# Antibody recognition of a bacterial acylphosphatase

The surface covered by the starting antibody lay along one helix of a bacterial acylphosphatase and spread onto neighbouring loops, including the C-terminal segment. It offered a tryptophan among charged side chains, small nonpolar residues and exposed backbone groups. Every structure described here was computed, and every statement about binding was inferred from those models without measurement.

Target sequence: MGAHDGPDEEVAVDGTAAGAGAGGGAGGGVVRRRVVASGLVQGVGFRWSTAREAERLALAGWVRNRPDGSVEASIEGDGRAVQQMLAWLRTGPPGARVDDLRVEDDEEQGVTGFVVQG

Starting antibody Fv: VH: EVQLLESGGGLVQPGGSLRLSCAASGFTFSDYYMSWVRQAPGKGLEWVSSISFLGRWIYYADSVKGRFTISRDNSKNTLYLQMNSLRAEDTAVYYCARFDFYSDRSGYVLDVWGQGTTVTVSS VL: QAVLTQPASLSASPGASASLTCTLRSGISVGSYNIYWYQQKPGSPPQYLLRYYSDSNKQQGSGVPSRFSGSKDASANAGILLISGLQSEDEADYYCMILQGNYHVFGGGTKLTVL

The predicted pose of the binder on its target:
Amino acid sequence: MGAHDGPDEEVAVDGTAAGAGAGGGAGGGVVRRRVVASGLVQGVGFRWSTAREAERLALAGWVRNRPDGSVEASIEGDGRAVQQMLAWLRTGPPGARVDDLRVEDDEEQGVTGFVVQG
Amino acid sequence: EVQLLESGGGLVQPGGSLRLSCAASGFTFSDYYMSWVRQAPGKGLEWVSSISFLGRWIYYADSVKGRFTISRDNSKNTLYLQMNSLRAEDTAVYYCARFDFYSDRSGYVLDVWGQGTTVTVSS
Amino acid sequence: QAVLTQPASLSASPGASASLTCTLRSGISVGSYNIYWYQQKPGSPPQYLLRYYSDSNKQQGSGVPSRFSGSKDASANAGILLISGLQSEDEADYYCMILQGNYHVFGGGTKLTVL
């Protein structure tokens, strides 16, 4: 039930410049990954930094804090952008310490927008 | 001090256009989503539009879609609302608000609001 | 048909408590949403009061007195803002809000009068 995540519609935006589509995945397309980052990752701006980096890379999805102290995210978009995002997530923002990043493949859902959840 | 200051309101005839601006200060503007919320005289709050950090994601209420365009210029710390094809029902005070979803437990709150700028659409 | 329904007005005496309700329409469940509350006094912009998801997942706005609190009534499908120890300065309009995706949906507001 992801009905409350992401925008309800695709919107053409002037502010995205040439990067709005981010559509040039060499390997043929859109992939989706579910990730869980463990370590010192809550209370350090991790969710905010994840949302900002996802927007920079034109990736859709969401990020949330889990009760066990980890940060979980869904990222969907161009395969090269997803790989860049995964590399970033292994480090995180200044102040974070990422001890483990679990990554699982998932089925793409065609979402747009990136949502920070609770 | 975190501040948002709207300008550009005024009196306009139906079918006319206005461009609202919101000057931000006291915080790193590009770190936040921004929103416009309006309030017709004697009525409640109505969300109008939101825009993401870099302007890649833009969301509109159905009542304004196709007529209003939100944009931002992060180099000038300014949010804009271009309003075209104005109607009497667009008459309202227009608030600029900062959409904060940073902090581990704060959620998605409109935590800082400007004082508003008044748009009156009448013949 | 409105997504969020609030009573138009409510009155209570100084020192008493007021319970302001925000009822979600059928088809969506209060248990799935953060319920945000805003206060607006005449001539002023709204101010954020608090957010409630659960007792372990809530937030008081900066400077908001602890006599303001949130809760949910699952059987009524409603969010609740409780204001205890009412003071004359609590007389204001109160709005609830939820996020449906990236859309902000406000209730119609409740005018609280302190008599």

Antibody residues are marked HC for the heavy chain or LC for the light chain, and residues without a prefix belong to the target. Numbering runs sequentially along each chain and follows no antibody scheme.

At the start, the heavy chain made the steady contacts. CDR-H1 met W48 and R52, CDR-H2 surrounded E55 with hydrogen bonds, and CDR-H3 reached from G43 and R47 to V116. Each candidate was made from, and compared with, the best design so far, called the reference.

## 1. HC F53H and HC R56K

With HC F53H and HC R56K, the antibody was predicted to bind more weakly. In CDR-H2, HC F53 had rested against W48, A51, R52 and E55, while HC R56 had hydrogen-bonded to E55 and touched A58. Histidine is more polar than phenylalanine, and lysine has fewer hydrogen-bond donors than arginine, so either could have loosened the fit. The candidate could not be placed reliably, and the starting design remained the reference.

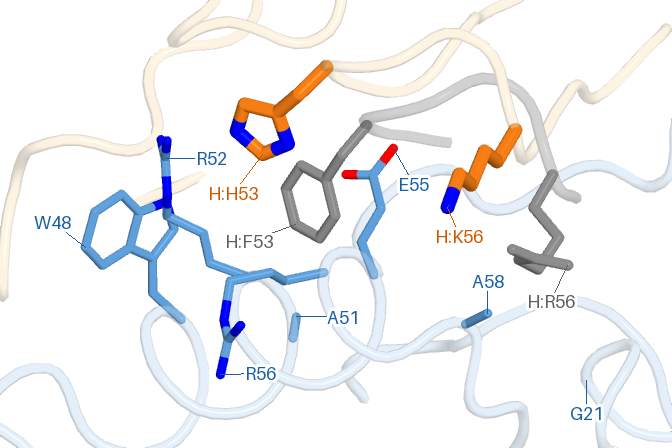
HC F53H and HC R56K are shown near W48, R52, E55 and A58, with old side chains gray, new ones orange and target residues blue. In every panel, a dashed line is a polar contact in that particular model; the description keeps to bonds found in a majority of the models.

## 2. HC I58T and LC Y33F

HC I58T with LC Y33F gave tighter predicted binding. Neither position, in CDR-H2 and CDR-L1 respectively, touched the target consistently before or after. The antibody shifted and HC W57 gained contact with L59, but the contacts did not reveal which mutation mattered or why. Both were carried forward.

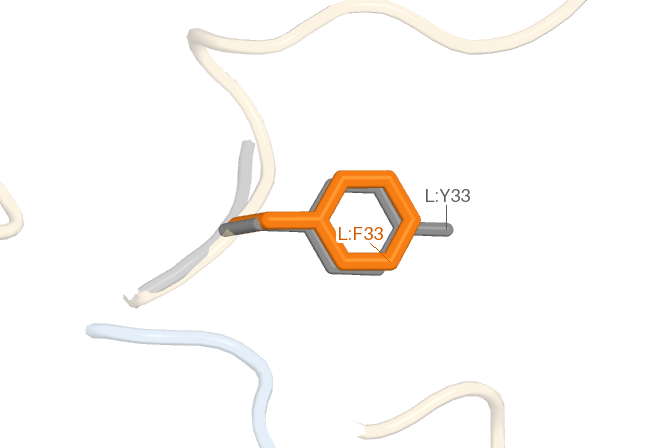
LC Y33F is shown with the old binder overlaid on the new pose and no target residue near enough to draw.

## 3. HC Y108N

The candidate carrying HC Y108N was predicted to bind more tightly and became the reference. This CDR-H3 tyrosine had lain against V115 and hydrogen-bonded to the backbone of V116. Asparagine gave up the packing but kept the bond, and in the altered pose HC Y59 bonded to the backbone of F114. The smaller side chain may have let the antibody settle better along the C-terminal segment.

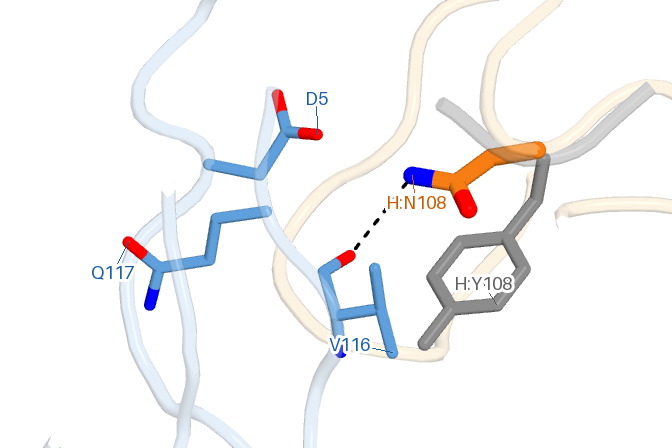
HC Y108N appears beside D5, V116 and Q117, with the old binder overlaid on the new pose.

## 4. HC Y59I

HC Y59I left predicted binding about the same. The CDR-H2 tyrosine had touched G113 and bonded to the F114 backbone, whereas isoleucine made no lasting contact in the shifted pose. The recently gained bond therefore seemed dispensable, and unlikely to explain the previous improvement alone. The reference was retained.

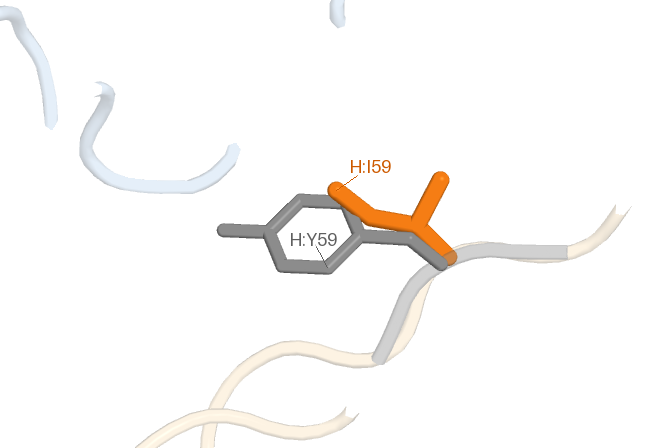
HC Y59I is shown with the old binder overlaid on the new pose and no target residue within drawing distance.

## 5. HC D31L and HC L54R

Together, HC D31L and HC L54R weakened predicted binding. In CDR-H1, leucine preserved the aspartate's contacts with W48 and added P7 and D8. In CDR-H2, arginine preserved the contacts with E55 but brought its positive charge close to the target's R56. The pose moved, and HC Y33 lost its bond to the F114 backbone. Repulsion was a plausible cause, though it was not isolated, and neither mutation was kept.

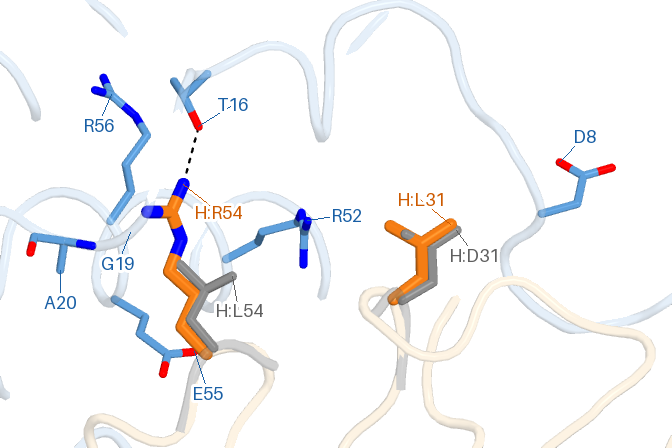
HC D31L and HC L54R appear with D8, R52, E55 and R56 of the target, the old binder overlaid on the new pose.

## 6. HC F53R

The HC F53R candidate was predicted to bind far more weakly and was set aside. Phenylalanine had covered W48, A51 and R52, while the arginine variant had no dependable pose. This single mutation suggested that the patch favored a nonpolar ring and tolerated a charge poorly, particularly one that R52 could repel.

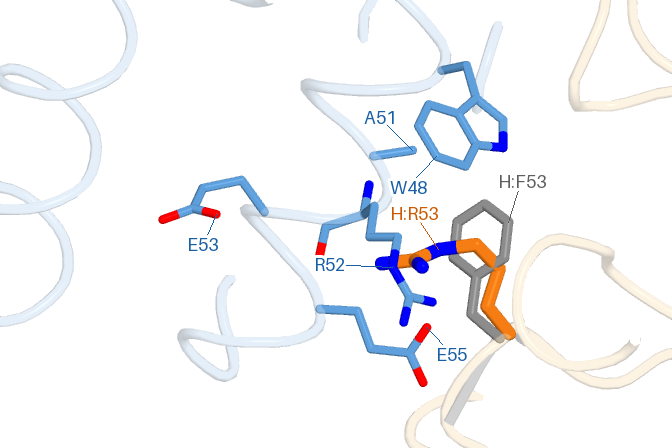
HC F53R is shown near W48, A51, R52 and E55, with the variant overlaid on the earlier pose.

## 7. HC S52R and HC N108F

Predicted binding fell sharply with HC S52R and HC N108F, and both were dropped. The CDR-H2 serine had hydrogen-bonded to E55, and the asparagine to the V116 backbone. The new complex was too uncertain to assign contacts. Arginine may have been too bulky for the loop around E55 despite its complementary charge, and a phenylalanine side chain cannot replace an amide's hydrogen bond.

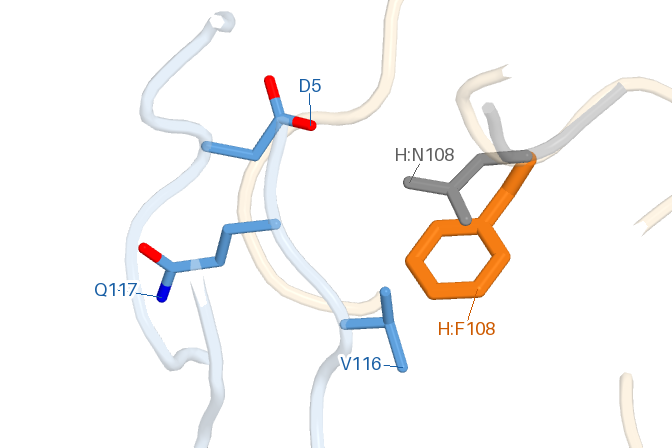
HC N108F is shown near D5, V116 and Q117, with the variant overlaid on the earlier pose.

## 8. HC F101M and LC G101D

HC F101M and LC G101D made little difference to predicted binding. The CDR-H3 phenylalanine had touched W48, A51 and V116, and after a shift in pose methionine retained only V116. In CDR-L3, glycine had grazed V115, and aspartate merely brushed V13. The ring at HC 101 appeared replaceable in this pairing, but the reference stood.

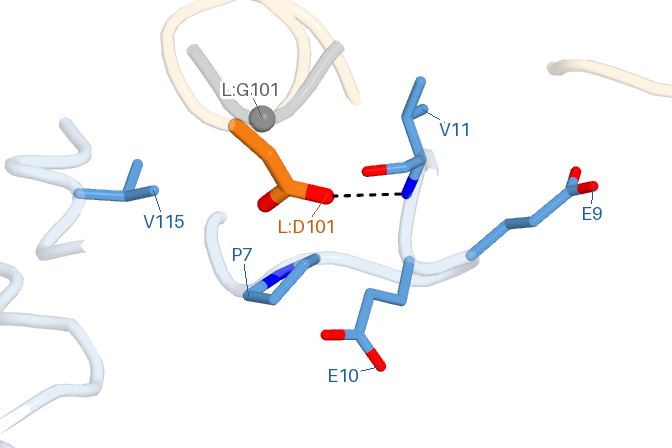
LC G101D appears with P7, E9, E10, V11 and V115, the old binder overlaid on the new pose.

## 9. HC Y102R and LC L99Y

Combining HC Y102R with LC L99Y yielded a candidate predicted to bind more tightly. In CDR-H3, arginine lay against W48 as tyrosine had, a pairing that can benefit from cation–π attraction. In CDR-L3, where leucine had made no stable contact, tyrosine reached D5 in the N-terminal tail and bonded to the V116 backbone.

As the pose shifted, HC D104 gained a hydrogen bond to N65 and the HC G107 backbone gained one to R47, while HC Y33 and HC N108 lost theirs to F114 and V116. The benefit could not be divided between the mutations, and both entered the reference.

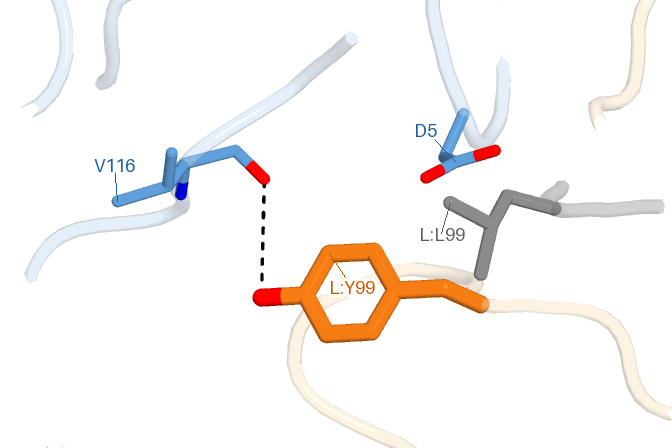
LC L99Y is shown beside D5 and V116.

## 10. HC R102P and LC N34D

HC R102P and LC N34D made predicted binding far weaker. Proline lost the arginine's contact with W48, and aspartate in CDR-L1 lost the asparagine's packing and hydrogen bond with D5. The antibody moved, also breaking contacts of HC D31 with W48, HC F101 with A51 and HC D104 with N65. Proline may have distorted its loop, and aspartate may have repelled D5. Neither was retained.

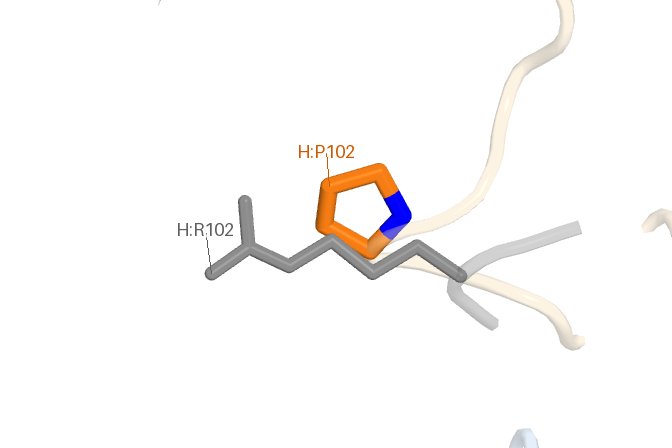
HC R102P is shown with the old binder overlaid on the new pose and no target residue close enough to include.

## 11. LC F33Y

The reversion LC F33Y was predicted to bind about as well as the reference, which kept phenylalanine. That ring had touched G6, whereas tyrosine found no regular partner. The G6 contact apparently contributed little.

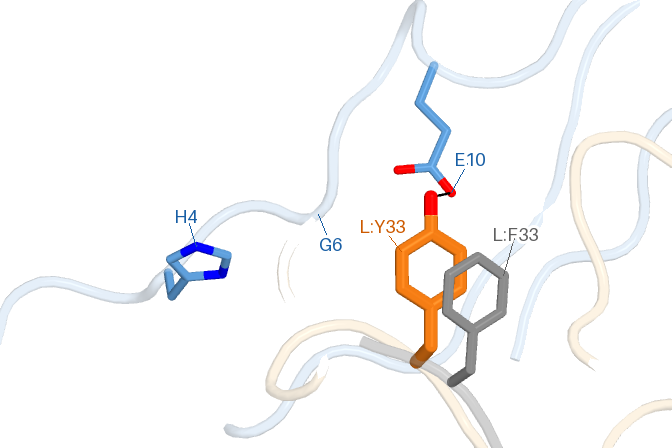
LC F33Y is shown near H4, G6 and E10.

## 12. HC S30Q and HC R102V

A candidate with HC S30Q and HC R102V was predicted to bind much more weakly and was discarded. Direct contacts did not explain this, since the HC 30 backbone still bonded to R52 and valine still touched W48. The pose changed, however. HC D104 lost its bond to N65 and HC G107 its bond to R47, although the HC D104 backbone gained one to R47. Short, branched valine may have supported CDR-H3 less well, but glutamine could have shared the blame.

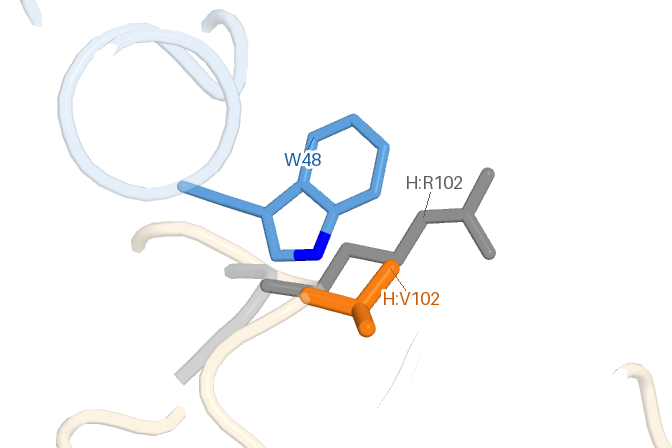
HC R102V is shown beside W48.

## 13. HC F53D

HC F53D greatly weakened predicted binding and was not adopted. Aspartate formed a hydrogen bond with W48 and a salt bridge with R52, but surrendered the ring's packing on W48, A51 and R52 and placed a negative charge near E55. Elsewhere, HC L54 gained contact with the target's R56, and LC N102 lost its bond to the F114 backbone. With both charges faring badly at HC 53, loss of nonpolar packing was the simplest shared explanation.

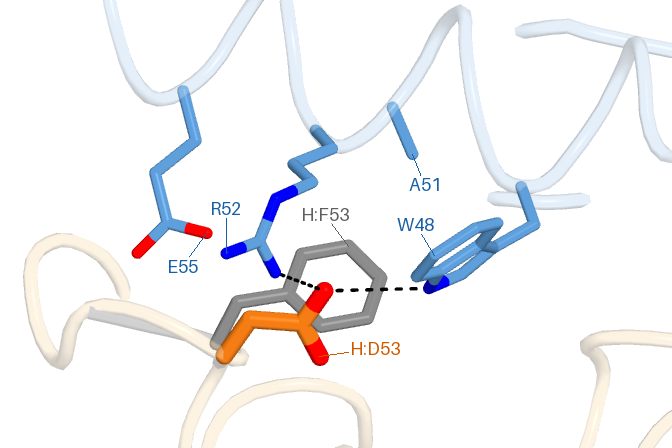
HC F53D is shown among W48, A51, R52 and E55.

## 14. HC F53D and HC R102P

When HC F53D was paired with HC R102P, the antibody was predicted to bind far more weakly. Both replaced side chains had rested on W48, and no credible pose emerged without them. The result was consistent with a need to cover that tryptophan, and the reference was unchanged.

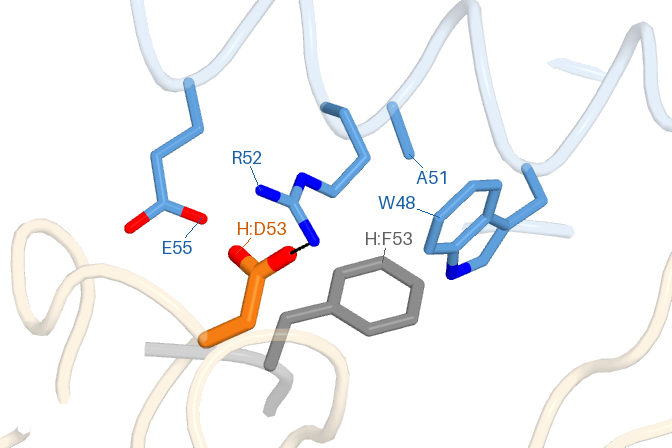
HC F53D of the double mutant is shown with W48, A51, R52 and E55.

## 15. LC Y36R and LC Y99L

Predicted binding tightened with LC Y36R and the reversion LC Y99L. In CDR-L1, arginine replaced the tyrosine's hydrogen bond and packing at D5 with a salt bridge. Leucine still touched D5 and bonded to it through its own backbone, while the V116 backbone bond passed from LC Y99 back to HC N108.

Packing was gained by HC Y59 on G113 and LC F33 on A3, and lost by HC W57 on F114 and LC N102 on V115. HC G107 also released R47. Charge pairing at D5 was a plausible source of the gain, although neither mutation was tested alone. Both were carried forward.

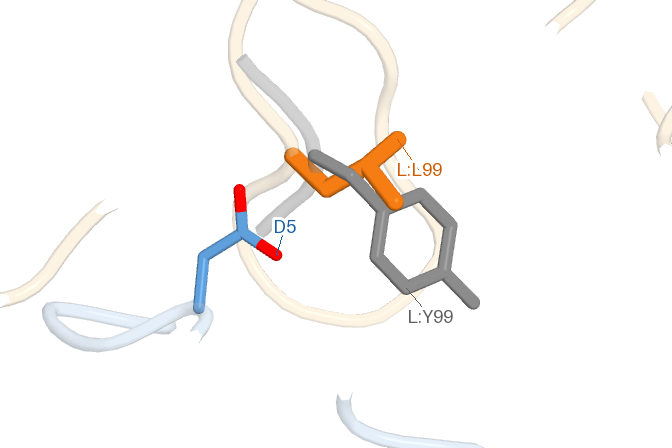
LC Y99L appears beside D5, with the old binder overlaid on the new pose.

## 16. HC R105Y and LC F33Y

HC R105Y with LC F33Y left predicted binding essentially unchanged. Neither side chain at HC 105, in CDR-H3, held a contact. At LC 33, tyrosine kept the packing on A3 and H4, lost D5 and bonded to the A3 backbone. The HC D104 backbone also gained a bond to R47. These exchanges brought no clear advantage, so the reference stayed.

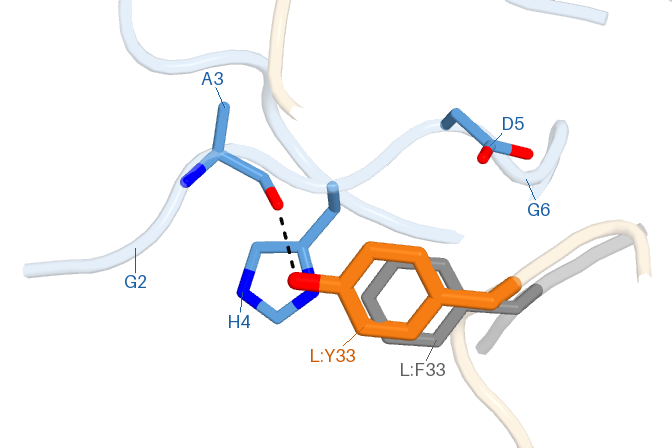
LC F33Y is shown alongside G2, A3, H4, D5 and G6.

## What the predictions favored

Candidate 15 was the best overall, with a confidently modelled interface and far tighter predicted binding than the start. It carried HC I58T, HC Y102R, HC Y108N, LC Y33F and LC Y36R.

Final sequence: VH: EVQLLESGGGLVQPGGSLRLSCAASGFTFSDYYMSWVRQAPGKGLEWVSSISFLGRWTYYADSVKGRFTISRDNSKNTLYLQMNSLRAEDTAVYYCARFDFRSDRSGNVLDVWGQGTTVTVSS VL: QAVLTQPASLSASPGASASLTCTLRSGISVGSFNIRWYQQKPGSPPQYLLRYYSDSNKQQGSGVPSRFSGSKDASANAGILLISGLQSEDEADYYCMILQGNYHVFGGGTKLTVL

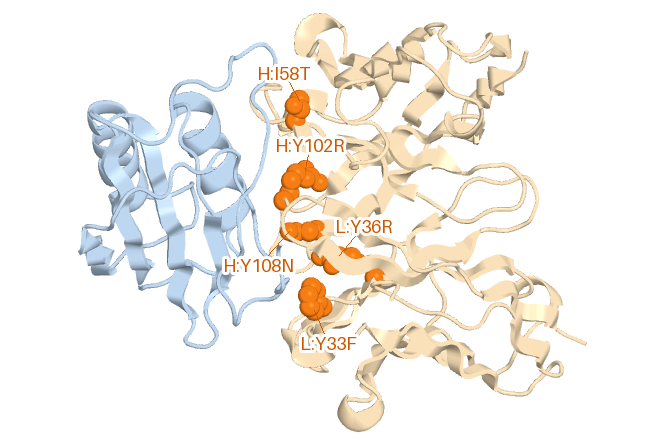
The whole final complex is shown with the target pale blue, the binder pale orange and side chains that differ from the start as orange spheres.

The clearest predicted preference was for a nonpolar aromatic ring at HC 53, covering W48, A51 and R52. Around it, the favored designs held E55 with the small HC S52 and the CDR-H2 backbone, laid the long HC R102 against W48, and paired HC D104 with R47 and N65. At the C-terminal segment, a compact hydrogen-bonding asparagine at HC 108 was preferred to tyrosine. At the N-terminal tail, the best design met D5 with a positive charge at LC 36 and a neutral amide at LC 34.

The predictions disfavored either charge at HC 53, even when it added polar bonds. On the less direct evidence of paired mutations, they also disfavored arginine at HC 52, proline or valine at HC 102, and like charges facing the target's D5 or R56. HC 59, HC 101, HC 105, LC 33 and LC 101 tolerated the alternatives tried. Overall, the models favored a binder that kept the W48 patch covered and matched the polar groups around it.